# Substitutions in a nanobody designed against a plasmid stabilization system protein

The nanobody covers a largely helical surface of a plasmid stabilization system protein from unclassified Planctomycetota, where exposed leucines lie among acidic and polar side chains, beside a short strand. All structures and binding effects here are computed estimates, which only experiments could confirm.

Target sequence: MSELRLTDRALADLDEIARRSVREWSSRVAGEYLDDLNAALGRLEENPGLLRGHSDYSGRLQFYGVREHVLVCDVFDGRIFILTVWHGAMDIVGRLEKLEPQLVQEAELMARKLEKPL

Starting nanobody: EVQLVESGGGLVQPGGSLRLSCAASGFTFSFFNMAWFRQAPGKEREFVAESTRGGSTNYGASVVGRFTMSRDDSKNTVYLQMNSLRAEDTAVYYCAARVALGTRTYYDYWGQGTLVTVSS

In silico complex, binder last:
């Protein structure tokens, strides 16, 4: 079982999705989305092999779809880092060309903090 | 900006009671498990209580039966009612939050703490 960590960016993305879901639908529907996301993260913790590549992308980041969103992940140091959460209609390859170095840096900074006691 | 702000700490005699509050902002409160932890001088941080998104409440063995945690999602606030206080309950009490996702046990957000001193 791999340890799963969410970066500050991923937490903010999830919070925005949650607020939008409550605003546009209802607290019940937003809760159902959270339940589906929770189940997906549980499956990833047990089996990181469920993470997928993307056909037009040759880098090291991996992906997993939940509802209308895609979890953008990096796996290292025995951990799954959720770097950001994007809408599935986004141009993932174009966005990664611009953002991948920063996303990876954010995960690496988080990993260094986990080596130090709180 | 995420904030967790504890209040209600203070000096109390053994056998007394205190009620702690934690006001939360900057995140979708109802999607988080909320918890209380405490840390006495020279000791490791100890779990006190957790109120899950699903409405369950869990307590550490050292406080069960004496402490009651509650949450009010409409006010983005959690409470810890501490009764029958003992000297060993003296600690800084921290509010913590974790998004209710996966099997993760670590907490994403922490408050600055409020000091509870139980002394005669």
């Amino acid at each position: 079982m791999s340890e799963l960590r969410l970066t500050d960016r991923a937490l903010a993305d999830l919070d925005e999705i949650a607020r939008r879901s409550v605003r546009e639908w209802s607290s019940r529907v937003a809760g159902e989305y959270l339940d589906d996301l929770n189940a997906a993260l549980g499956r990833l913790e047990e089996n990181p092999g469920l993470l997928r590549g993307h056909s037009d992308y040759s880098g090291r980041l991996q992906f997993y779809g939940v509802r209308e969103h895609v979890l953008v992940c990096d796996v290292f140091d025995g951990r799954i880092f959720i770097l950001t959460v994007w809408h599935g209609a986004m141009d993932i390859v174009g966005r990664l060309e611009k953002l991948e170095p920063q996303l990876v840096q954010e995960a690496e900074l988080m990993a260094r903090k986990l080596e130090k006691p709180l | 900006e995420v904030q967790l702000v504890e209040s209600g700490g203070g000096l109390v005699q053994p056998g007394g009671s205190l009620r702690l509050s934690c006001a939360a902002s900057g995140f979708t409160f109802s999607f988080f498990n909320m918890a209380w932890f405490r840390q006495a001088p020279g000791k490791e941080r100890e779990f006190v209580a957790e109120s899950t998104r699903g409405g369950s409440t869990n307590y550490g063995a050292s406080v069960v039966g004496r402490f009651t945690m509650s949450r009010d999602d409409s006010k983005n606030t959690v409470y810890l009612q501490m009764n029958s206080l003992r000297a060993e309950d003296t600690a800084v009490y921290y509010c913590a939050a974790r998004v209710a996702l996966g099997t993760r046990t670590y907490y994403d957000y922490w408050g600055q703490g409020t000091l509870v001193t139980v002394s005669s």

Numbering is sequential along each chain. Each round alters the nanobody's binding loops (CDR1 to CDR3) and is compared with the parent, the best design so far.

## Round 1: serine in place of Thr103 and Asp108

In CDR3, Thr103 hydrogen-bonds to target Glu45 and Asp108 rests against target Leu11. The pair of serines is predicted to diminish binding sharply. No reliable pose emerges, and either smaller side chain could be responsible.

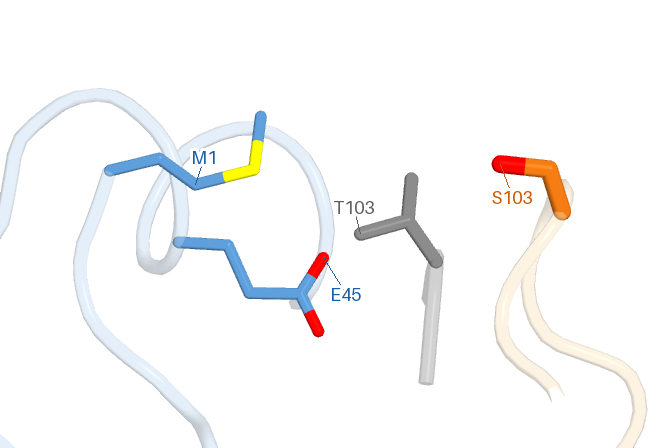
Serine in place of Thr103, overlaid on the parent's pose near target Met1 and Glu45, with the old side chain gray, the new one orange and target residues blue. Only one of the repeated predictions is pictured each time, with dashes for its possible hydrogen bonds; the text counts only contacts that most of the models share.

## Round 2: asparagine in place of Arg53, arginine in place of Thr103, methionine in place of Asp108

Arg53, in CDR2, forms a salt bridge with target Asp35 and contacts Gly31 and Leu34. Thr103 and Asp108 meet target Glu45 and Leu11. The variant is far less likely to bind, by the model, which cannot place it with confidence. Losing the charge pair may contribute.

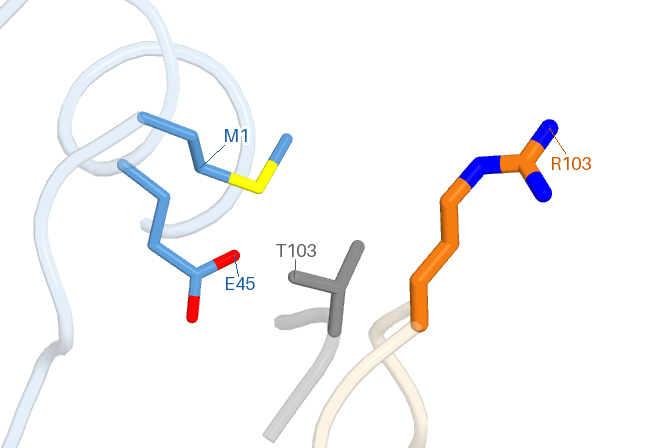
Arginine in place of Thr103, overlaid on the parent's pose near target Met1 and Glu45.

## Round 3: lysine in place of Phe31, alanine in place of Gly102

Phe31, in CDR1, lies against target Ala18, Ala30 and Leu34, while the Gly102 backbone in CDR3 bonds to target Asn38. These substitutions are expected to hurt badly. The pose is uncertain, but charged lysine seems ill suited to that nonpolar patch.

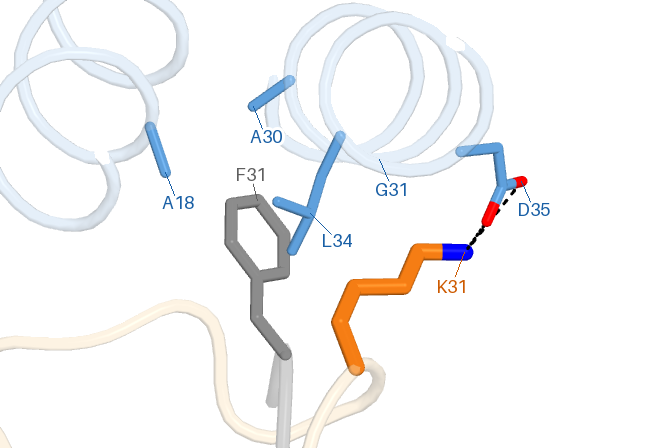
Lysine in place of Phe31, near target Ala18, Ala30 and Leu34.

## Round 4: tryptophan in place of Phe31, serine in place of Leu101, phenylalanine in place of Tyr106

Phe31 occupies the same patch. In CDR3, Leu101 covers target Leu34, Leu37, Asn38 and Leu41, and Tyr106 meets target Arg5 and the Leu6 backbone. The combination is predicted to boost binding and becomes the parent.

Trp31 reaches target Leu14, Leu37 and Asn38, hydrogen-bonding to the last. Ser101 makes only light contact, and Phe106 lies against target Arg5 and Leu114. The smaller serine may free space for the ring at 31, although no substitution is tested alone.

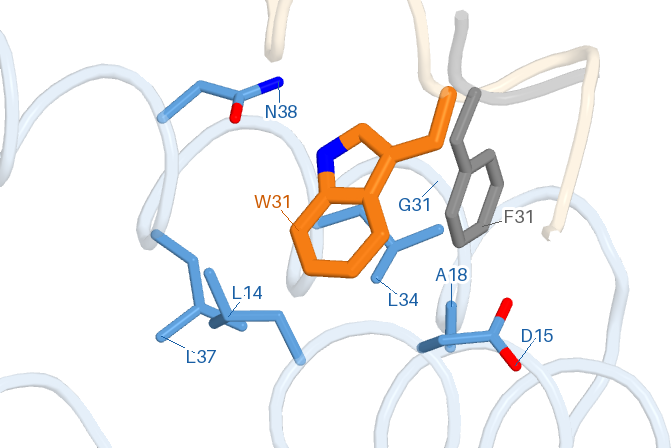
Tryptophan in place of Phe31, near target Leu14, Leu34, Leu37 and Asn38.

## Round 5: glycine in place of Asp108, asparagine in place of Tyr109

Both original CDR3 residues contact target Leu11. Replacing them is expected to hurt greatly and leaves no dependable pose. The smaller side chains probably cover the leucine poorly.

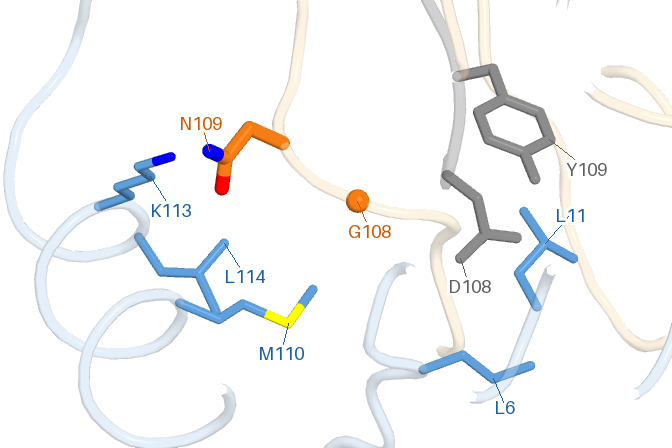
Glycine and asparagine in place of Asp108 and Tyr109, near target Leu6 and Leu11.

## Round 6: leucine in place of Phe27, lysine in place of Arg104, methionine in place of Tyr109

Phe27, in CDR1, grazes target Asp15. Arg104, in CDR3, contacts target Leu4 and Glu45, and Tyr109 meets Leu11. By the model, this variant is much less likely to bind. Its placement is unresolved, though removing aromatic rings may disturb the loops' shape.

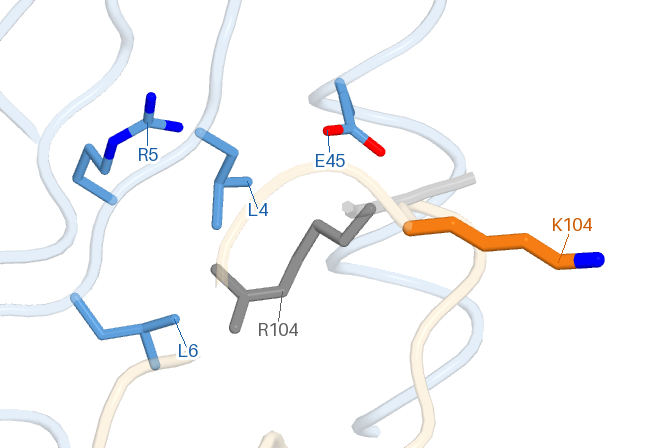
Lysine in place of Arg104, overlaid on the parent's pose near target Leu4 and Glu45.

## Round 7: serine in place of Ala100, tyrosine in place of Phe106

The Ala100 backbone in CDR3 bonds to target Asn38, and Phe106 touches target Arg5 and Leu114. Predicted binding is essentially unchanged, so the parent stays. Ser100 meets target Leu41 and Tyr106 adds Met110, while Thr103 loses its bond to target Glu45. Gains and losses may cancel.

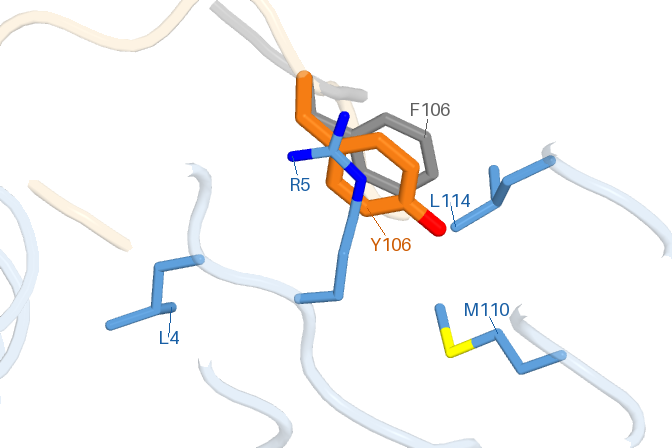
Tyrosine in place of Phe106, near target Arg5, Met110 and Leu114.

## Round 8: histidine in place of Gly26, alanine in place of Thr28, serine in place of Thr103

In CDR1, Gly26 brushes target Asp15, while Thr28 hydrogen-bonds to it and touches Ala18. Thr103 contacts target Glu45 and Glu46. The set is predicted to diminish binding severely, with no trustworthy pose. Alanine lacks a hydroxyl to offer Asp15, one possible cause.

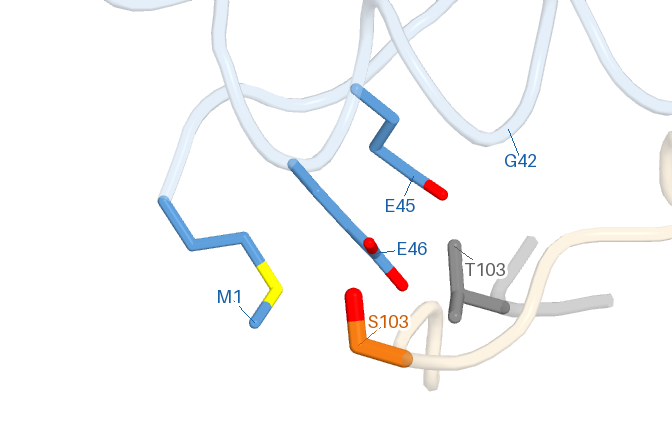
Serine in place of Thr103, near target Glu45 and Glu46.

## Round 9: arginine in place of Ala100, leucine in place of Phe106

Ala100 bonds to target Asn38, and Phe106 rests on target Arg5 and Leu114. The pair is expected to hurt. Arg100 gains a salt bridge with target Glu45 and Leu106 touches Glu3 and Arg5, but the pose shifts and Trp31 loses target Asn38. That displacement may outweigh the new charge pair.

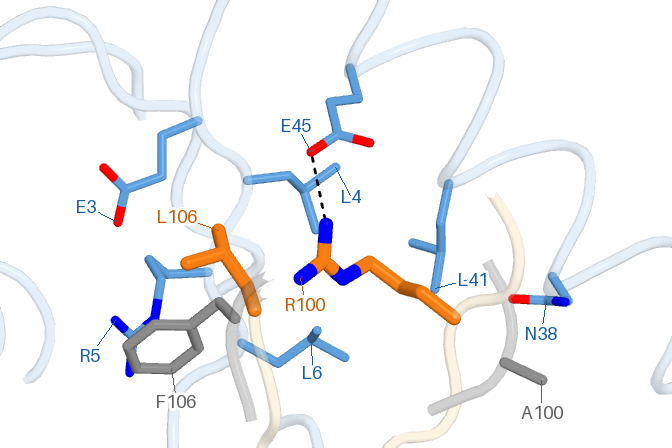
Arginine and leucine in place of Ala100 and Phe106, near target Arg5, Leu41 and Glu45.

## Round 10: tyrosine in place of Phe27, leucine in place of Arg53

Phe27 skims target Asp15, and Arg53 pairs with target Asp35. The model finds this variant far less likely to bind and settles on no clear pose. Leucine cannot form the salt bridge, which may account for part of the loss.

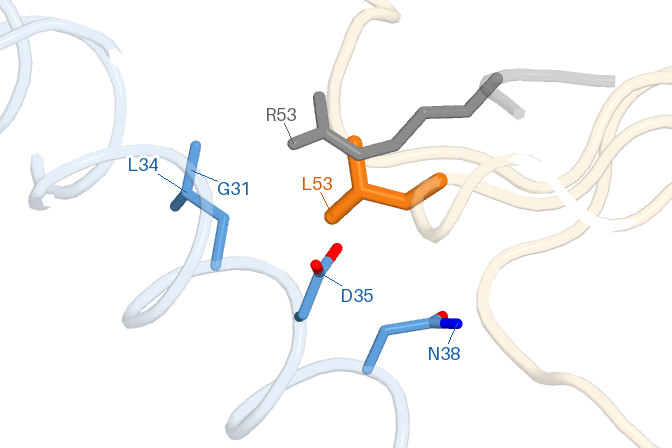
Leucine in place of Arg53, near target Leu34 and Asp35.

## Round 11: arginine in place of Phe27, phenylalanine in place of Trp31

Phe27 has little target contact, whereas Trp31 spans target Leu14, Ala18, Leu34, Leu37 and Asn38. Together the substitutions are expected to hurt considerably, and the pose is unreliable. Phe27 often supports the CDR1 fold in nanobodies, so arginine there may be disruptive.

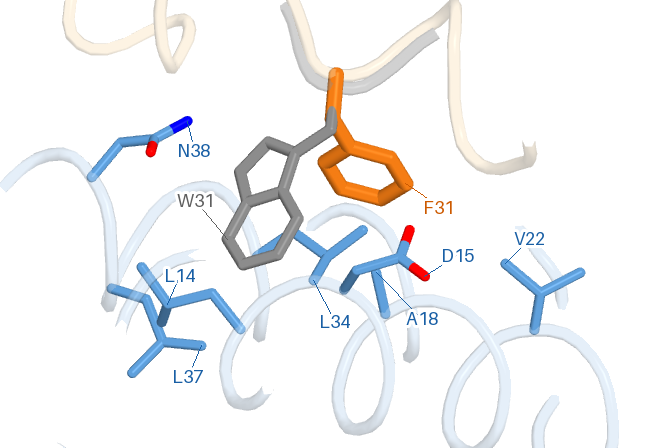
Phenylalanine in place of Trp31, overlaid on the parent's pose near target Leu14, Leu34 and Asn38.

## Round 12: tyrosine in place of Arg104, glutamate in place of Asp108

Arg104 contacts target Leu4 and Glu45, and Asp108 touches target Leu11. This pair is predicted to diminish binding. Tyr104 meets target Leu4 and Leu6 and keeps the backbone bond to Glu45, while Glu108 still reaches Leu11. Such similar contacts leave the decline unexplained.

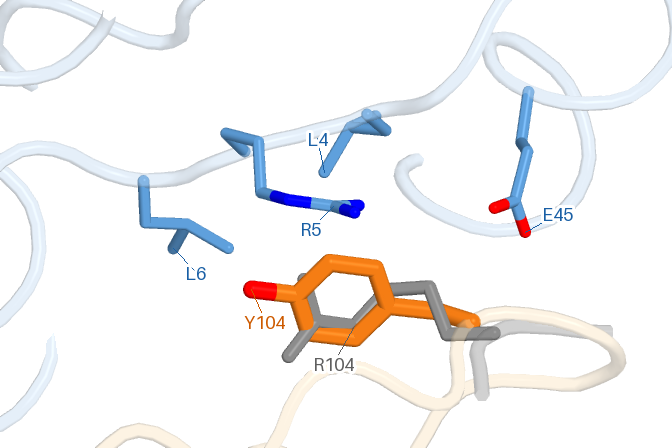
Tyrosine in place of Arg104, near target Leu4, Leu6 and Glu45.

## Round 13: serine in place of Arg53, asparagine in place of Phe106

Arg53 pairs with target Asp35, and Phe106 covers target Arg5 and Leu114. The variant is much less likely to bind, by the model, and lacks a credible pose. Removing either the charge or the ring could explain this.

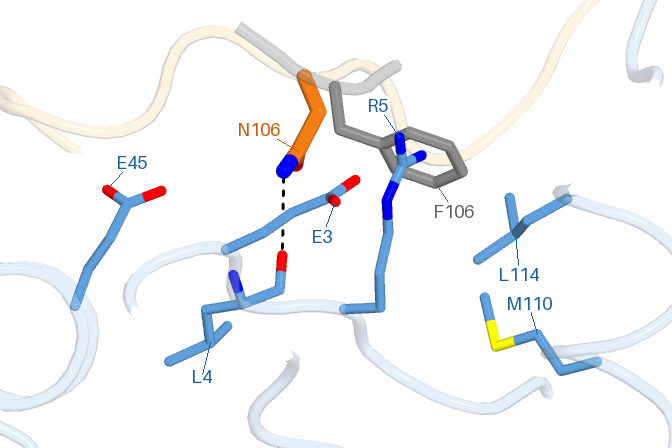
Asparagine in place of Phe106, near target Arg5 and Leu114.

## Round 14: glycine in place of Arg104, histidine in place of Phe106

Arg104 lies against target Leu4 and Glu45, and Phe106 against Arg5 and Leu114. These substitutions are expected to help, and both pass into the new parent.

Gly104 only grazes target Glu45, while His106 rests on Arg5 and hydrogen-bonds to it. The backbones of Val99 and Trp31 gain bonds to target Asn38, although Ala100 and Thr103 lose hydrogen bonds. Glycine's flexibility may let CDR3 settle more favorably.

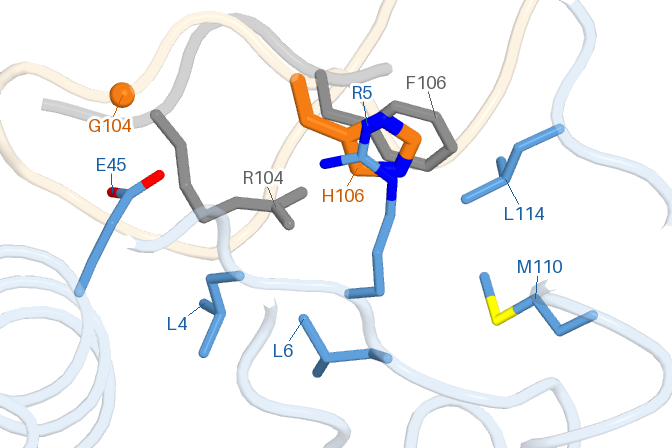
Glycine and histidine in place of Arg104 and Phe106, near target Leu4, Arg5 and Glu45.

## Round 15: phenylalanine in place of Trp31, tyrosine in place of His106

Trp31 fills the target's leucine patch and hydrogen-bonds to Leu34 and Asn38. His106 bonds to target Arg5. Restoring both starting residues is predicted to boost binding greatly, and this variant becomes the parent.

Phe31 keeps the same packing partners and the backbone bond to target Asn38. Tyr106 lies on target Arg5, and Arg53 gains contact with target Gly31 and Leu34. The smaller ring at 31 may allow a closer fit despite fewer hydrogen bonds, though the substitutions share the credit. Round 11's loss therefore may reflect Arg27 or the different CDR3.

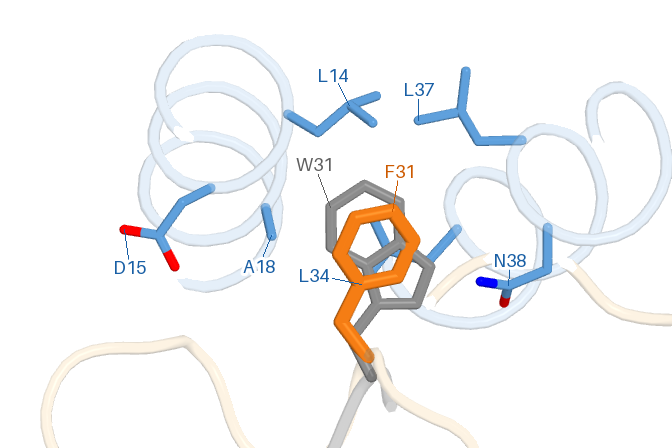
Phenylalanine in place of Trp31, near target Leu14, Leu34, Leu37 and Asn38.

## Round 16: isoleucine in place of Phe27, leucine in place of Gly104, phenylalanine in place of Tyr109

Phe27 and Gly104 lightly touch target Asp15 and Glu45, respectively, and Tyr109 meets target Leu11. The trio is expected to hurt markedly, with no secure placement. Altered CDR1 support or a stiffer CDR3 could be responsible.

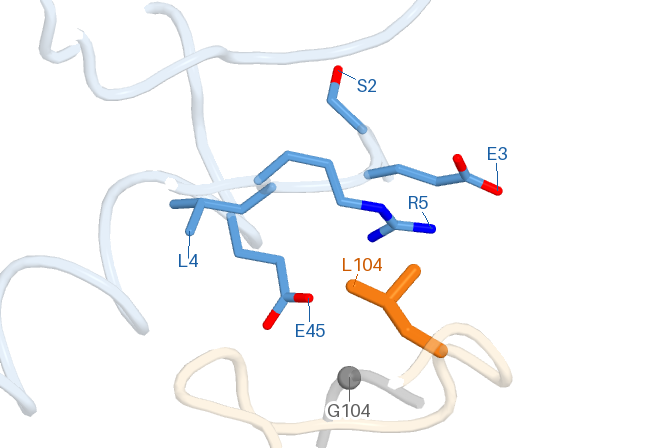
Leucine in place of Gly104, near target Leu4 and Glu45.

## Round 17: asparagine in place of Thr28, threonine in place of Ser101

Thr28 hydrogen-bonds to target Asp15, and Ser101 sits against target Asn38, bonded backbone to backbone. The model rates this variant far less likely to bind and cannot position it reliably. Asparagine may miss Asp15, or threonine's methyl group may crowd Asn38.

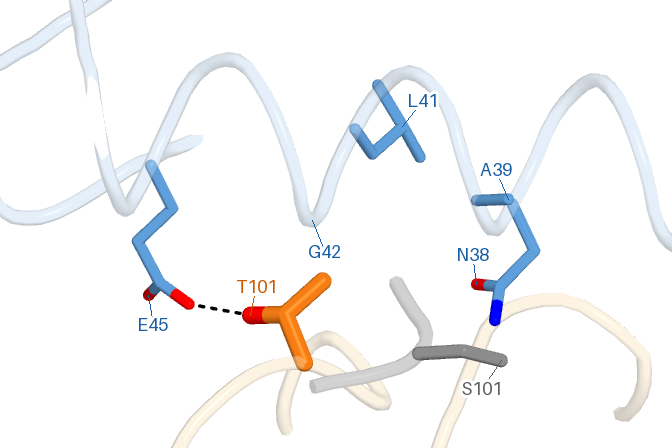
Threonine in place of Ser101, near target Asn38 and Leu41.

## The resulting design

The round 15 variant is the best overall, with a confidently modelled interface and much better predicted binding than the start. Its only net substitutions are serine in place of Leu101 and glycine in place of Arg104.

Final nanobody: EVQLVESGGGLVQPGGSLRLSCAASGFTFSFFNMAWFRQAPGKEREFVAESTRGGSTNYGASVVGRFTMSRDDSKNTVYLQMNSLRAEDTAVYYCAARVASGTGTYYDYWGQGTLVTVSS

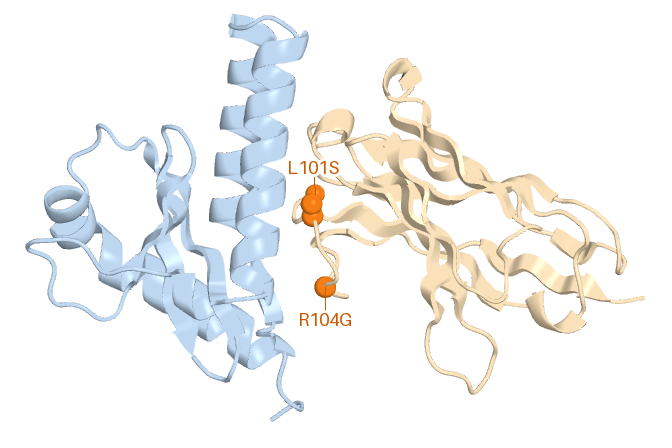
The final complex, with the target pale blue, the nanobody pale orange and side chains that differ from the start as orange spheres.

## What the predictions favor

The predictions favor an aromatic ring at nanobody position 31, phenylalanine in the best design, against target Leu14, Ala18, Leu34 and Leu37. Flanking it, the Thr28 hydroxyl serves target Asp15 and the Arg53 charge pairs with target Asp35.

In CDR3, they favor small residues at 101 and 104 together. Nonpolar Val99 and Ala100 cover target Leu41, and the backbones of Val99, Ser101 and Phe31 bond to target Asn38. Tyr106 supplies a ring for target Arg5, while Asp108 and Tyr109 cover target Leu11.

Changes to avoid include lysine at 31, arginine at 100, and replacement of Phe27, Thr28, Arg53, Thr103, Asp108 or Tyr109. Each appears only in variants with poorer predicted binding, although always alongside other substitutions, so individual blame remains uncertain.